The surface that this 85-residue helical minibinder covered on its target, a bacteriocin resistance YdeI/OmpD-like protein from Algoriphagus, consisted mostly of strands and loops. The strands offered a largely nonpolar patch, with aromatic side chains in the loops and several positively charged residues nearby.

Target sequence: MQLLIEGEFFLERFSGKGGWTFVRLPISQLGNRNYFGMLKVSGKIDSMEFDQKTLMPIGDGCLFLPVSKDIRKKIEKEEGQRVQLVLYRDEVPNDLPEELKDCLLDDPGKLDLFLKLELGDRKKWLELIYSSATEDQKAERIVRLLDFLG

Starting binder sequence: SSAEEEFRKIMDQLSEALEEIIADTSSAKALKKFKKFAKNFFEKKLKKFLKQLGLENDKVIISIFEKYYNSIVSMFDKKIKELEQ

Modelled complex:
Amino acid sequence: MQLLIEGEFFLERFSGKGGWTFVRLPISQLGNRNYFGMLKVSGKIDSMEFDQKTLMPIGDGCLFLPVSKDIRKKIEKEEGQRVQLVLYRDEVPNDLPEELKDCLLDDPGKLDLFLKLELGDRKKWLELIYSSATEDQKAERIVRLLDFLG
Amino acid sequence: SSAEEEFRKIMDQLSEALEEIIADTSSAKALKKFKKFAKNFFEKKLKKFLKQLGLENDKVIISIFEKYYNSIVSMFDKKIKELEQ
Repeated sequence: MQLLIEGEFFLERFSGKGGWTFVRLPISQLGNRNYFGMLKVSGKIDSMEFDQKTLMPIGDGCLFLPVSKDIRKKIEKEEGQRVQLVLYRDEVPNDLPEELKDCLLDDPGKLDLFLKLELGDRKKWLELIYSSATEDQKAERIVRLLDFLG
Repeated sequence: SSAEEEFRKIMDQLSEALEEIIADTSSAKALKKFKKFAKNFFEKKLKKFLKQLGLENDKVIISIFEKYYNSIVSMFDKKIKELEQ
């Protein structure tokens, strides 16, 4: 899995007392996200491991990692305290056709480059490729994608 | 059908994330503020997403959106009622 971020971060609350608790993360370090600006991650918060958590956008060029009450009990921390965070990308697009996945894997580095595209751009490529009238046209459009990716 | 499946997966992911956030909120005031933010963000992003895919007039996609949106609003309102008791 791809390492996204590692370091210390504050636990914060949305709207103060009684709000939900989160860690604020800079978007510049997190790579591509789905169209709603979400990204699935796994990793560690202090000594606690987790998987399949969703980072949510909050504006201001940041994503946030929800830190539930159960997690806060396990790490024995609350808002205002620092946590050590290690995040990995834990998202494989379910809409990636096996044929295209295989083509991207046969060319080293291309799957990673494709997954780094914004969701809208990935969707446009998928629509182009799979709206093909013939297998020859589909193959030509896959080659166009591979060339586009570098 | 492929666009429908992807849209449902995105809506499931969003709904799951919001459910976790709603469960961690213990103030009706804070949850009402978050509900307003979430509704505005969700509607703005949906409009842009559907336009980008050329689906803004697709009745099936709109119906799926409305079902998830109503479910999400219901989750907020249920928790708000519980917190105000």

All structures and binding outcomes here were computed, not measured in experiments.

In the starting model, binder helix 1 stretched from target F36, across M56 and P66, to W20 and R72. The following binder loop met target G18, and helix 2 lay against target F14, I58 and F36, among others. Each variant was made from the best design so far and compared with it, and its mutations were carried forward only if it ranked higher.

## Variant 1: D24Y

With D24Y, the binder was predicted to bind much more weakly. In helix 1, binder D24 had formed a salt bridge with target R72, hydrogen-bonded to the backbone of T21 and K69, and rested against W20 and S68. The variant could not be placed reliably on the target. A bulky, neutral tyrosine probably could not stand in for a compact carboxylate suited to both backbone amides and a positive charge.

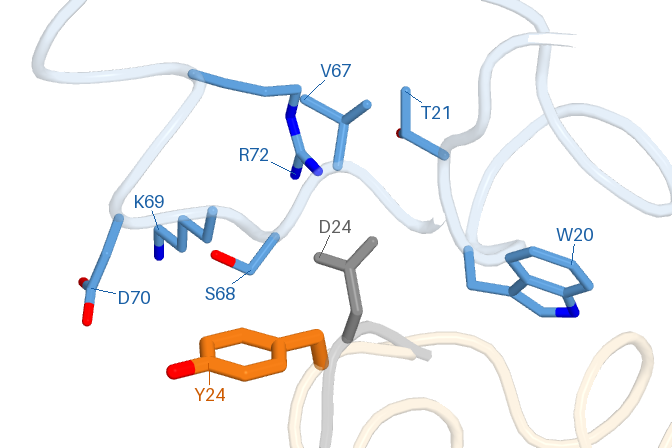
D24Y laid onto the earlier design's pose, with the old side chain in gray, the new one in orange, and target residues including W20, T21, K69 and R72 in blue. Here and below, any dashes link polar atoms that lie close in one sampled model; a bond that most other predictions lack is treated as absent in the text.

## Variant 2: L53Q

L53Q left predicted binding about the same. Neither leucine nor glutamine at this helix 2 position kept steady contact with the target, which may explain why a polar replacement mattered so little.

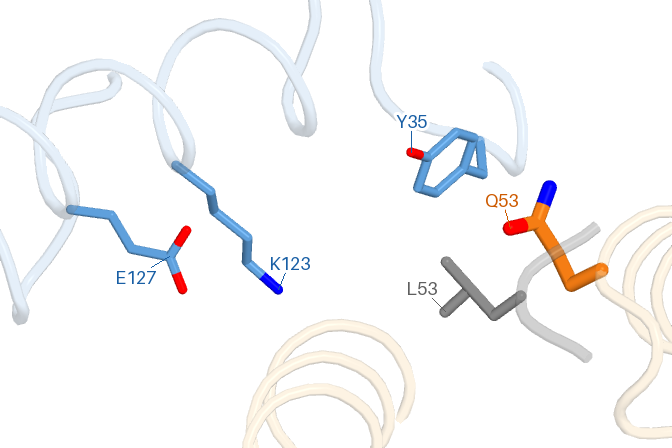
L53Q with target Y35, K123 and E127.

## Variant 3: K33R

The predicted effect of K33R was neutral. Binder K33, in helix 2, had leaned on target F14, whereas arginine only grazed F14 and S15. The positive charge was preserved, and the lysine's closer packing apparently contributed little.

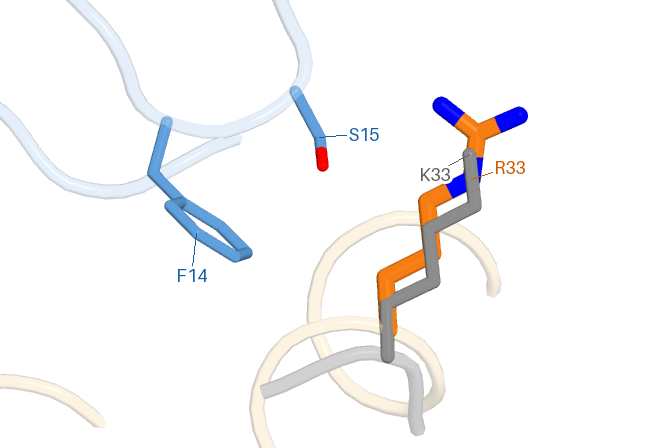
K33R with target F14 and S15.

## Variant 4: I10L+I21V

The helix 1 pair I10L+I21V was computed to be roughly neutral. Binder L10 retained the contact with target F36 and added N34. Binder V21 stayed against target W20 but traded P66 for F64, while binder E20 picked up the P66 contact. These conservative changes seemed to redistribute the packing, though their separate effects were unknown.

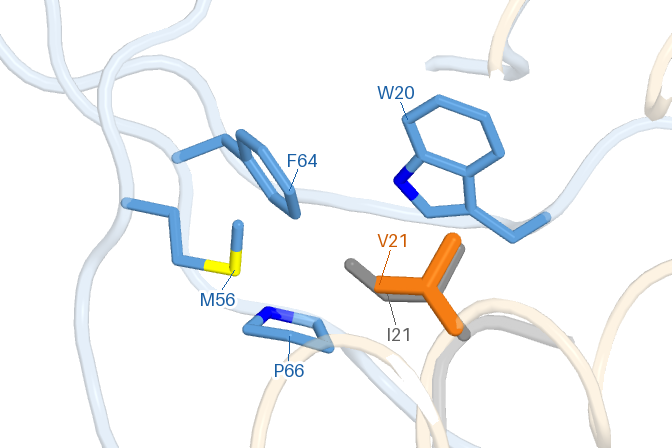
I21V with target W20, M56, F64 and P66.

## Variant 5: Q13I

Q13I was computed to be strongly unfavorable. From helix 1, binder Q13 had hydrogen-bonded to target N34 and lain along M38, K40 and T54. Isoleucine merely brushed K40 and T54, and a new contact between binder F34 and target I58 did not compensate. The shorter, beta-branched side chain probably lacked the reach this site required.

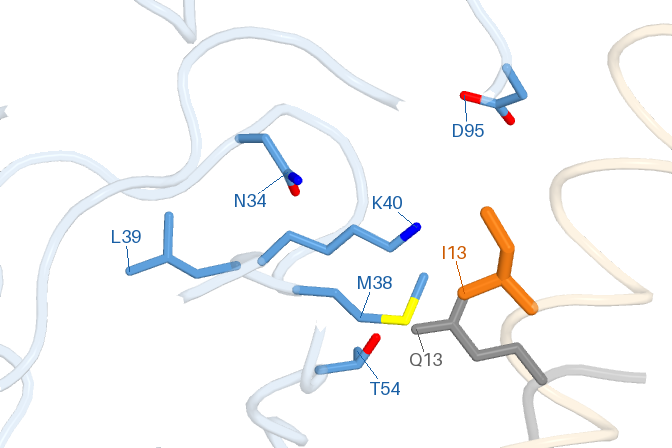
Q13I with target N34, M38, K40 and T54.

## Variant 6: I21L

The predicted effect of I21L was strongly negative. Leucine kept this helix 1 position's contacts with target W20 and P66 and added F64, and binder S26 gained a hydrogen bond to the backbone of target G18. However, binder D24 lost its packing against target W20 and its hydrogen bond to the T21 backbone. Unlike beta-branched isoleucine and valine, leucine may have had a shape that unsettled this neighbor one helical turn away.

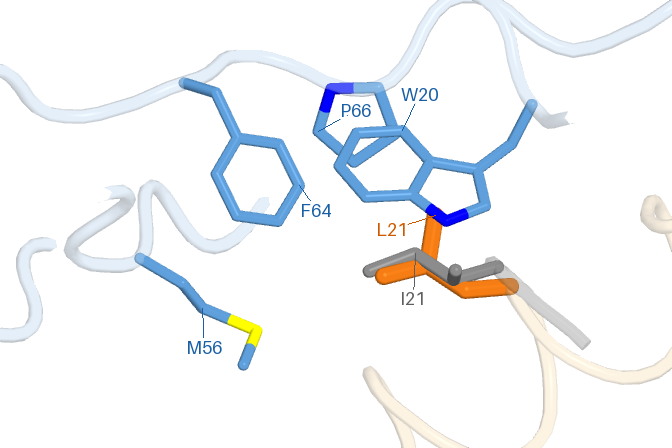
I21L with target W20, M56, F64 and P66.

## Variant 7: E20G+L53A

The E20G+L53A variant was predicted to bind far more weakly, and its position on the target was uncertain. Glycine removed the salt bridge from binder E20 to target K53 and may also have loosened helix 1. Binder L53 had made no lasting target contact, so E20G was the likelier cause, although the pair did not isolate it.

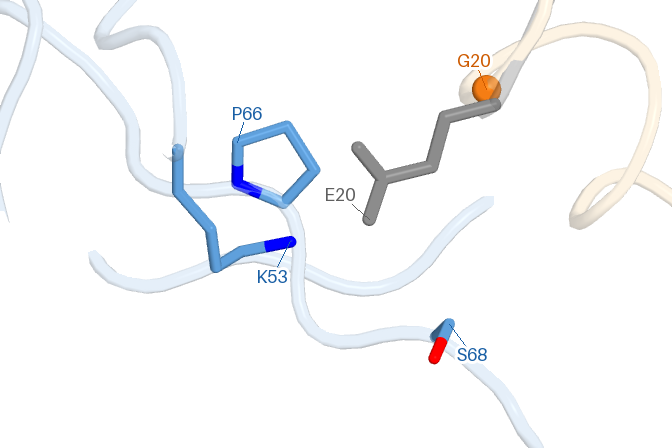
E20G laid onto the earlier design's pose, with target K53, P66 and S68.

## Variant 8: Q52V

Q52V made no appreciable difference to predicted binding. This helix 2 position had no consistent contact with the target before or after, so there was presumably little to gain or lose.

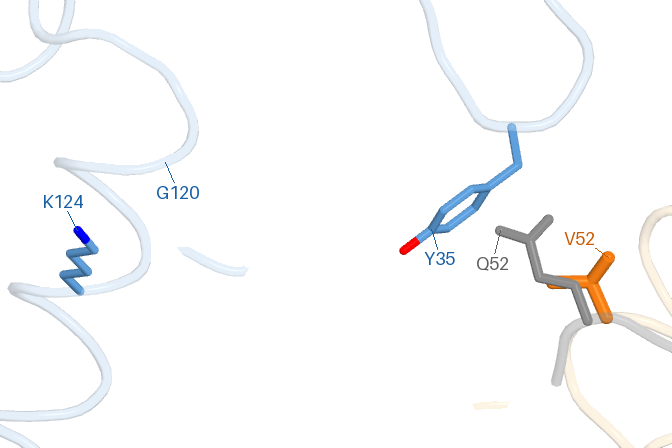
Q52V with target Y35, G120 and K124.

## Variant 9: Q13M

With Q13M, the binder was predicted to bind about as tightly as before. Methionine gave up the hydrogen bond to target N34 but kept the packing against M38, K40 and T54 and extended it to L39. Set beside Q13I, this suggested that a long, flexible side chain mattered more here than the hydrogen bond itself.

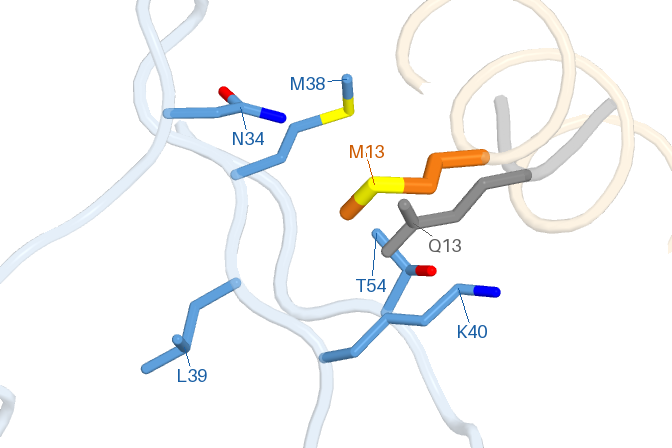
Q13M with target N34, M38, L39, K40 and T54.

## Variant 10: T25Q

T25Q had a large negative predicted effect. Binder T25, in the loop after helix 1, had only skimmed target G18, G19 and W20, and the variant yielded no dependable model of the complex. Such light contacts did not explain the loss. Threonine may have helped shape the loop, where binder S26 and S27 made backbone hydrogen bonds with target G18.

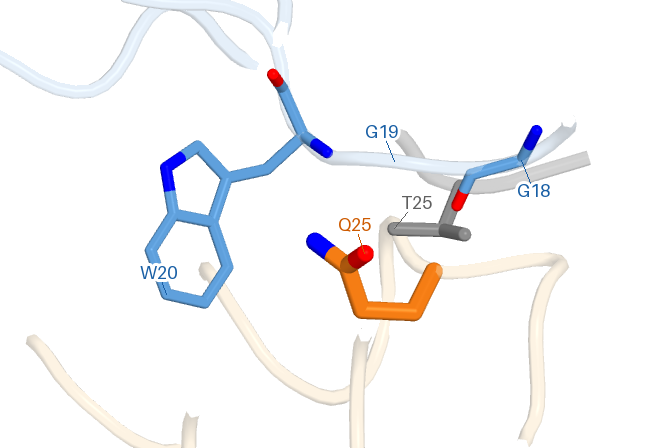
T25Q with target G18, G19 and W20.

## Variant 11: K9Q

K9Q was computed to be neutral. Binder K9, in helix 1, had been in marginal contact with target N94 and D95, and glutamine made no steady contact. Any attraction between the lysine and D95 appeared dispensable.

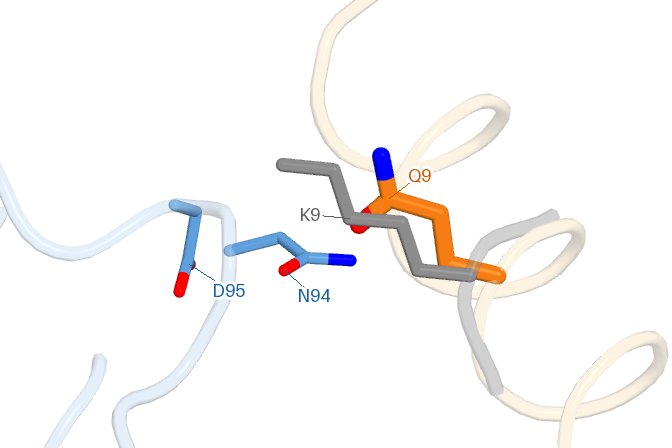
K9Q with target N94 and D95.

## Variant 12: L46F+D77E

Together, L46F+D77E were computed to be highly unfavorable. Binder L46, in helix 2, had sat against target F36, while binder D77, in helix 3, had no stable target contact. No trustworthy bound arrangement emerged, so the contacts could not show whether either mutation or their combination was responsible.

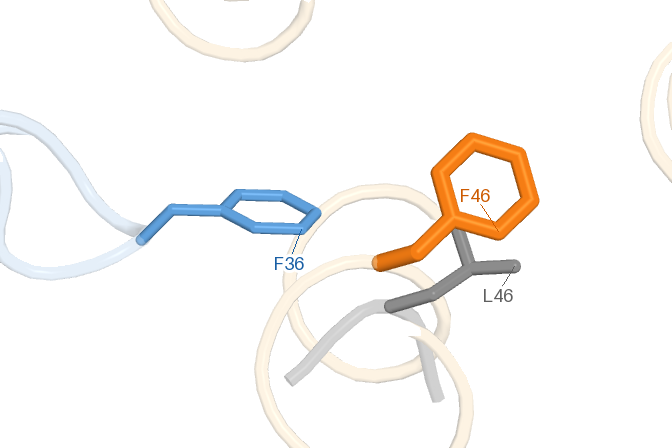
L46F laid onto the earlier design's pose, with target F36.

## Variant 13: A17L

The A17L variant was predicted to bind more tightly and became the best design so far. In helix 1, alanine had reached only target T54 and M56, whereas leucine also reached F64 and P66. Binder F37 and F41 gained contacts with target M56 as well. The larger side chain probably filled spare room over the strands and buried more of their nonpolar surface.

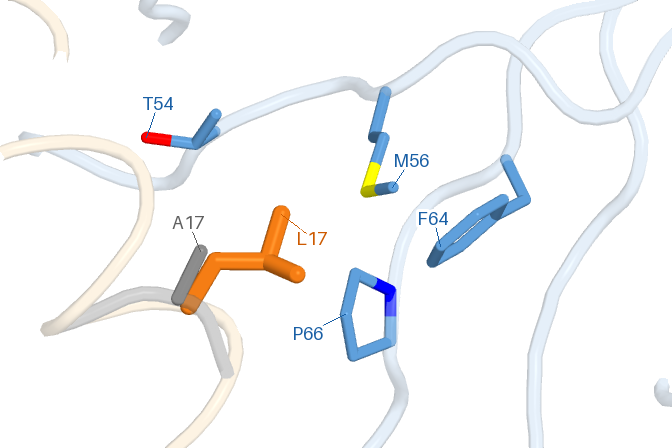
A17L with target T54, M56, F64 and P66.

## Variant 14: F37M

Added to the A17L design, F37M had a negative predicted effect. The phenylalanine in helix 2 had covered target M56 and I58, but methionine lay against F14 instead. Binder F7, L17 and F41 also lost their contacts with target F36, T54 and P57, respectively. The rigid ring may have supported the surrounding packing in a way that a flexible chain could not.

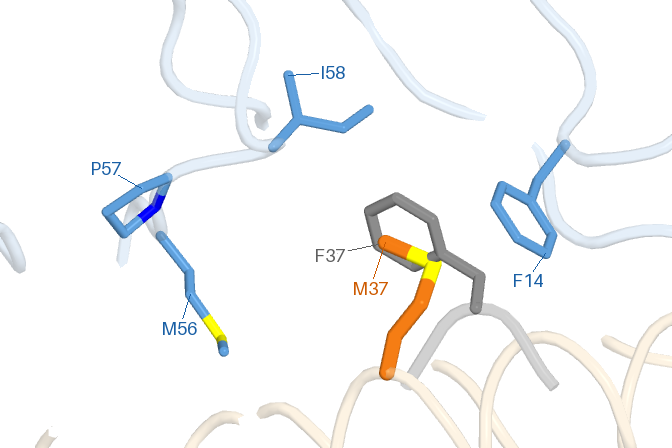
F37M with target F14, M56, P57 and I58.

## Variant 15: E20Q

E20Q was computed to be unfavorable. The salt bridge from binder E20 to target K53 dwindled to a glancing contact. Because glutamine is nearly the size of glutamate but neutral, the comparison pointed to negative charge as the useful feature here.

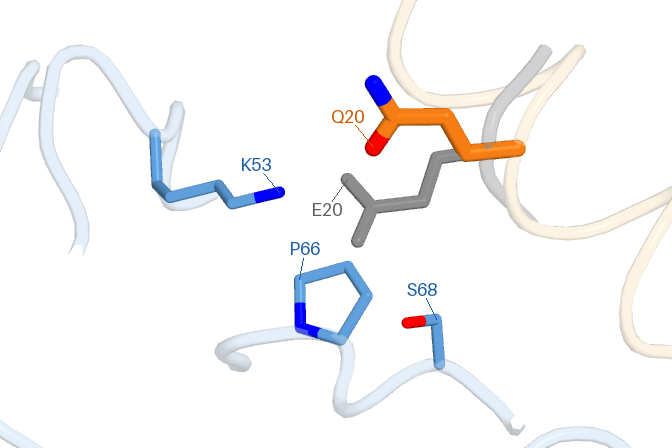
E20Q with target K53, P66 and S68.

## Variant 16: L17G

With L17G, the binder was predicted to bind more weakly. Of leucine's packing against target T54, M56, F64 and P66, only a faint touch on M56 remained. Binder L14 and F37 also lost target M56, and binder I21 lost target F64. New contacts from binder L18, E20 and F34 did not make up the difference, which supported the inference that position 17 benefited from nonpolar bulk.

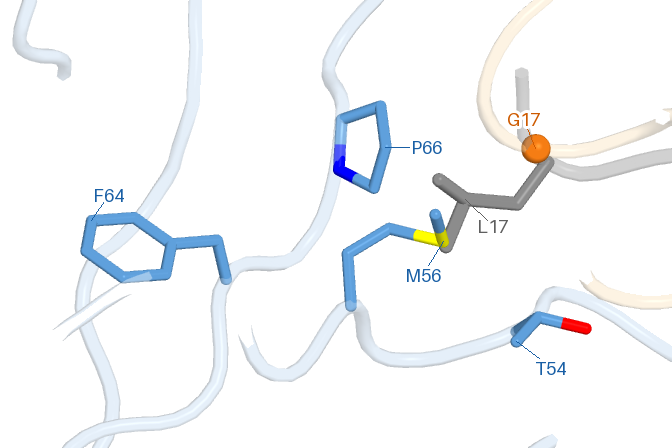
L17G with target T54, M56, F64 and P66.

## Variant 17: E20I+D24A

For E20I+D24A, the predicted effect was strongly negative, and the binding geometry could not be established. The pair removed the helix 1 carboxylates that had paired with target K53 and R72, along with the hydrogen bonds to the target backbone at T21 and K69. The loss could not be divided between the mutations, but it agreed with the results for E20Q and D24Y.

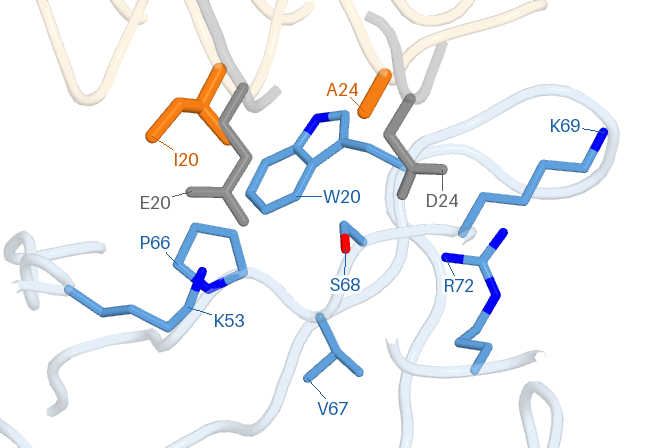
E20I+D24A laid onto the earlier design's pose, with target W20, K53, K69 and R72.

## Variant 18: L46F

L46F, added alone to the A17L design, was computed to be favorable and was carried forward. In this background, leucine and phenylalanine each made only slight contact with target F36, so the contacts did not explain the gain. The contrast with L46F+D77E cast suspicion on D77E, but that variant had also lacked A17L.

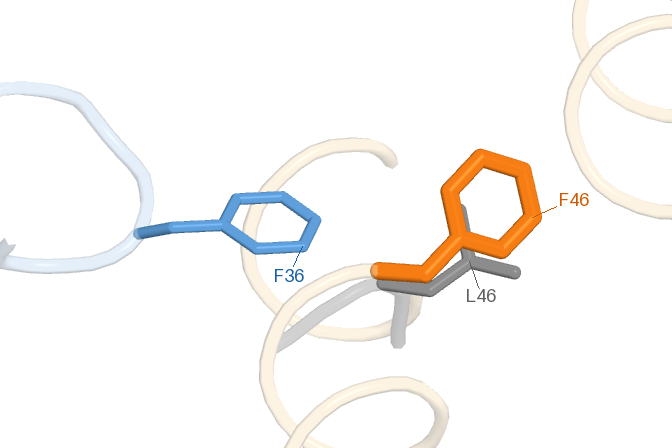
L46F with target F36.

## Variant 19: F7L+F42M

With F7L+F42M added to A17L+L46F, the binder was predicted to bind more tightly, and both mutations were kept. In helix 1, binder F7 had packed against target F36, which leucine only grazed. Binder position 42, in helix 2, touched F36 lightly before and after, and binder D24 lost its hydrogen bond to the backbone of target K69. These changes did not account for the improvement, and neither mutation could be credited alone.

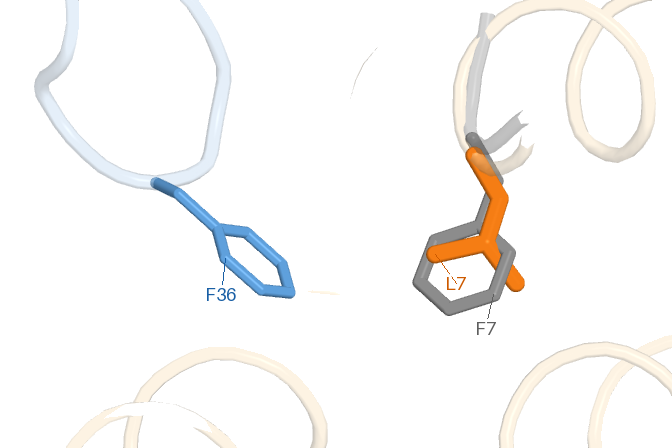
F7L with target F36, the old binder laid onto the new pose.

## The resulting design

The best design overall carried F7L+A17L+F42M+L46F. It was predicted to bind much more tightly than the start, with a confidently modelled interface.

Final binder sequence: SSAEEELRKIMDQLSELLEEIIADTSSAKALKKFKKFAKNFMEKKFKKFLKQLGLENDKVIISIFEKYYNSIVSMFDKKIKELEQ

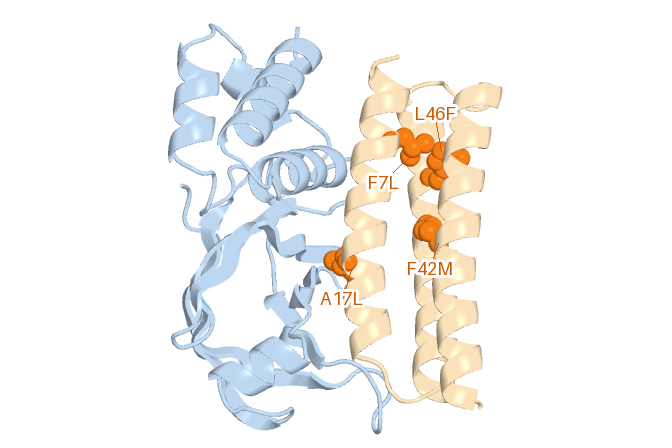
The whole final complex, with the target in pale blue, the binder in pale orange, and side chains that differ from the start as orange spheres.

## What the predictions favored

Over the target's strands, the predictions favored close nonpolar packing: leucine at binder position 17 against target M56, F64 and P66, phenylalanine at binder position 37 against target M56 and I58, and a beta-branched residue at binder position 21 beside target W20. Binder position 13 suited a long side chain, either glutamine or methionine. Near target F36, the preferred binder had F46 and the pair L7 and M42, for reasons the contacts left unclear.

The predictions also favored acidic residues at binder positions 20 and 24, facing target K53 and R72, and keeping binder T25 in the loop that met target G18. The binder changes they argued against were removing those negative charges, shrinking residue 17, replacing the ring at 37 with methionine, and placing isoleucine at 13, leucine at 21 or glutamine at 25.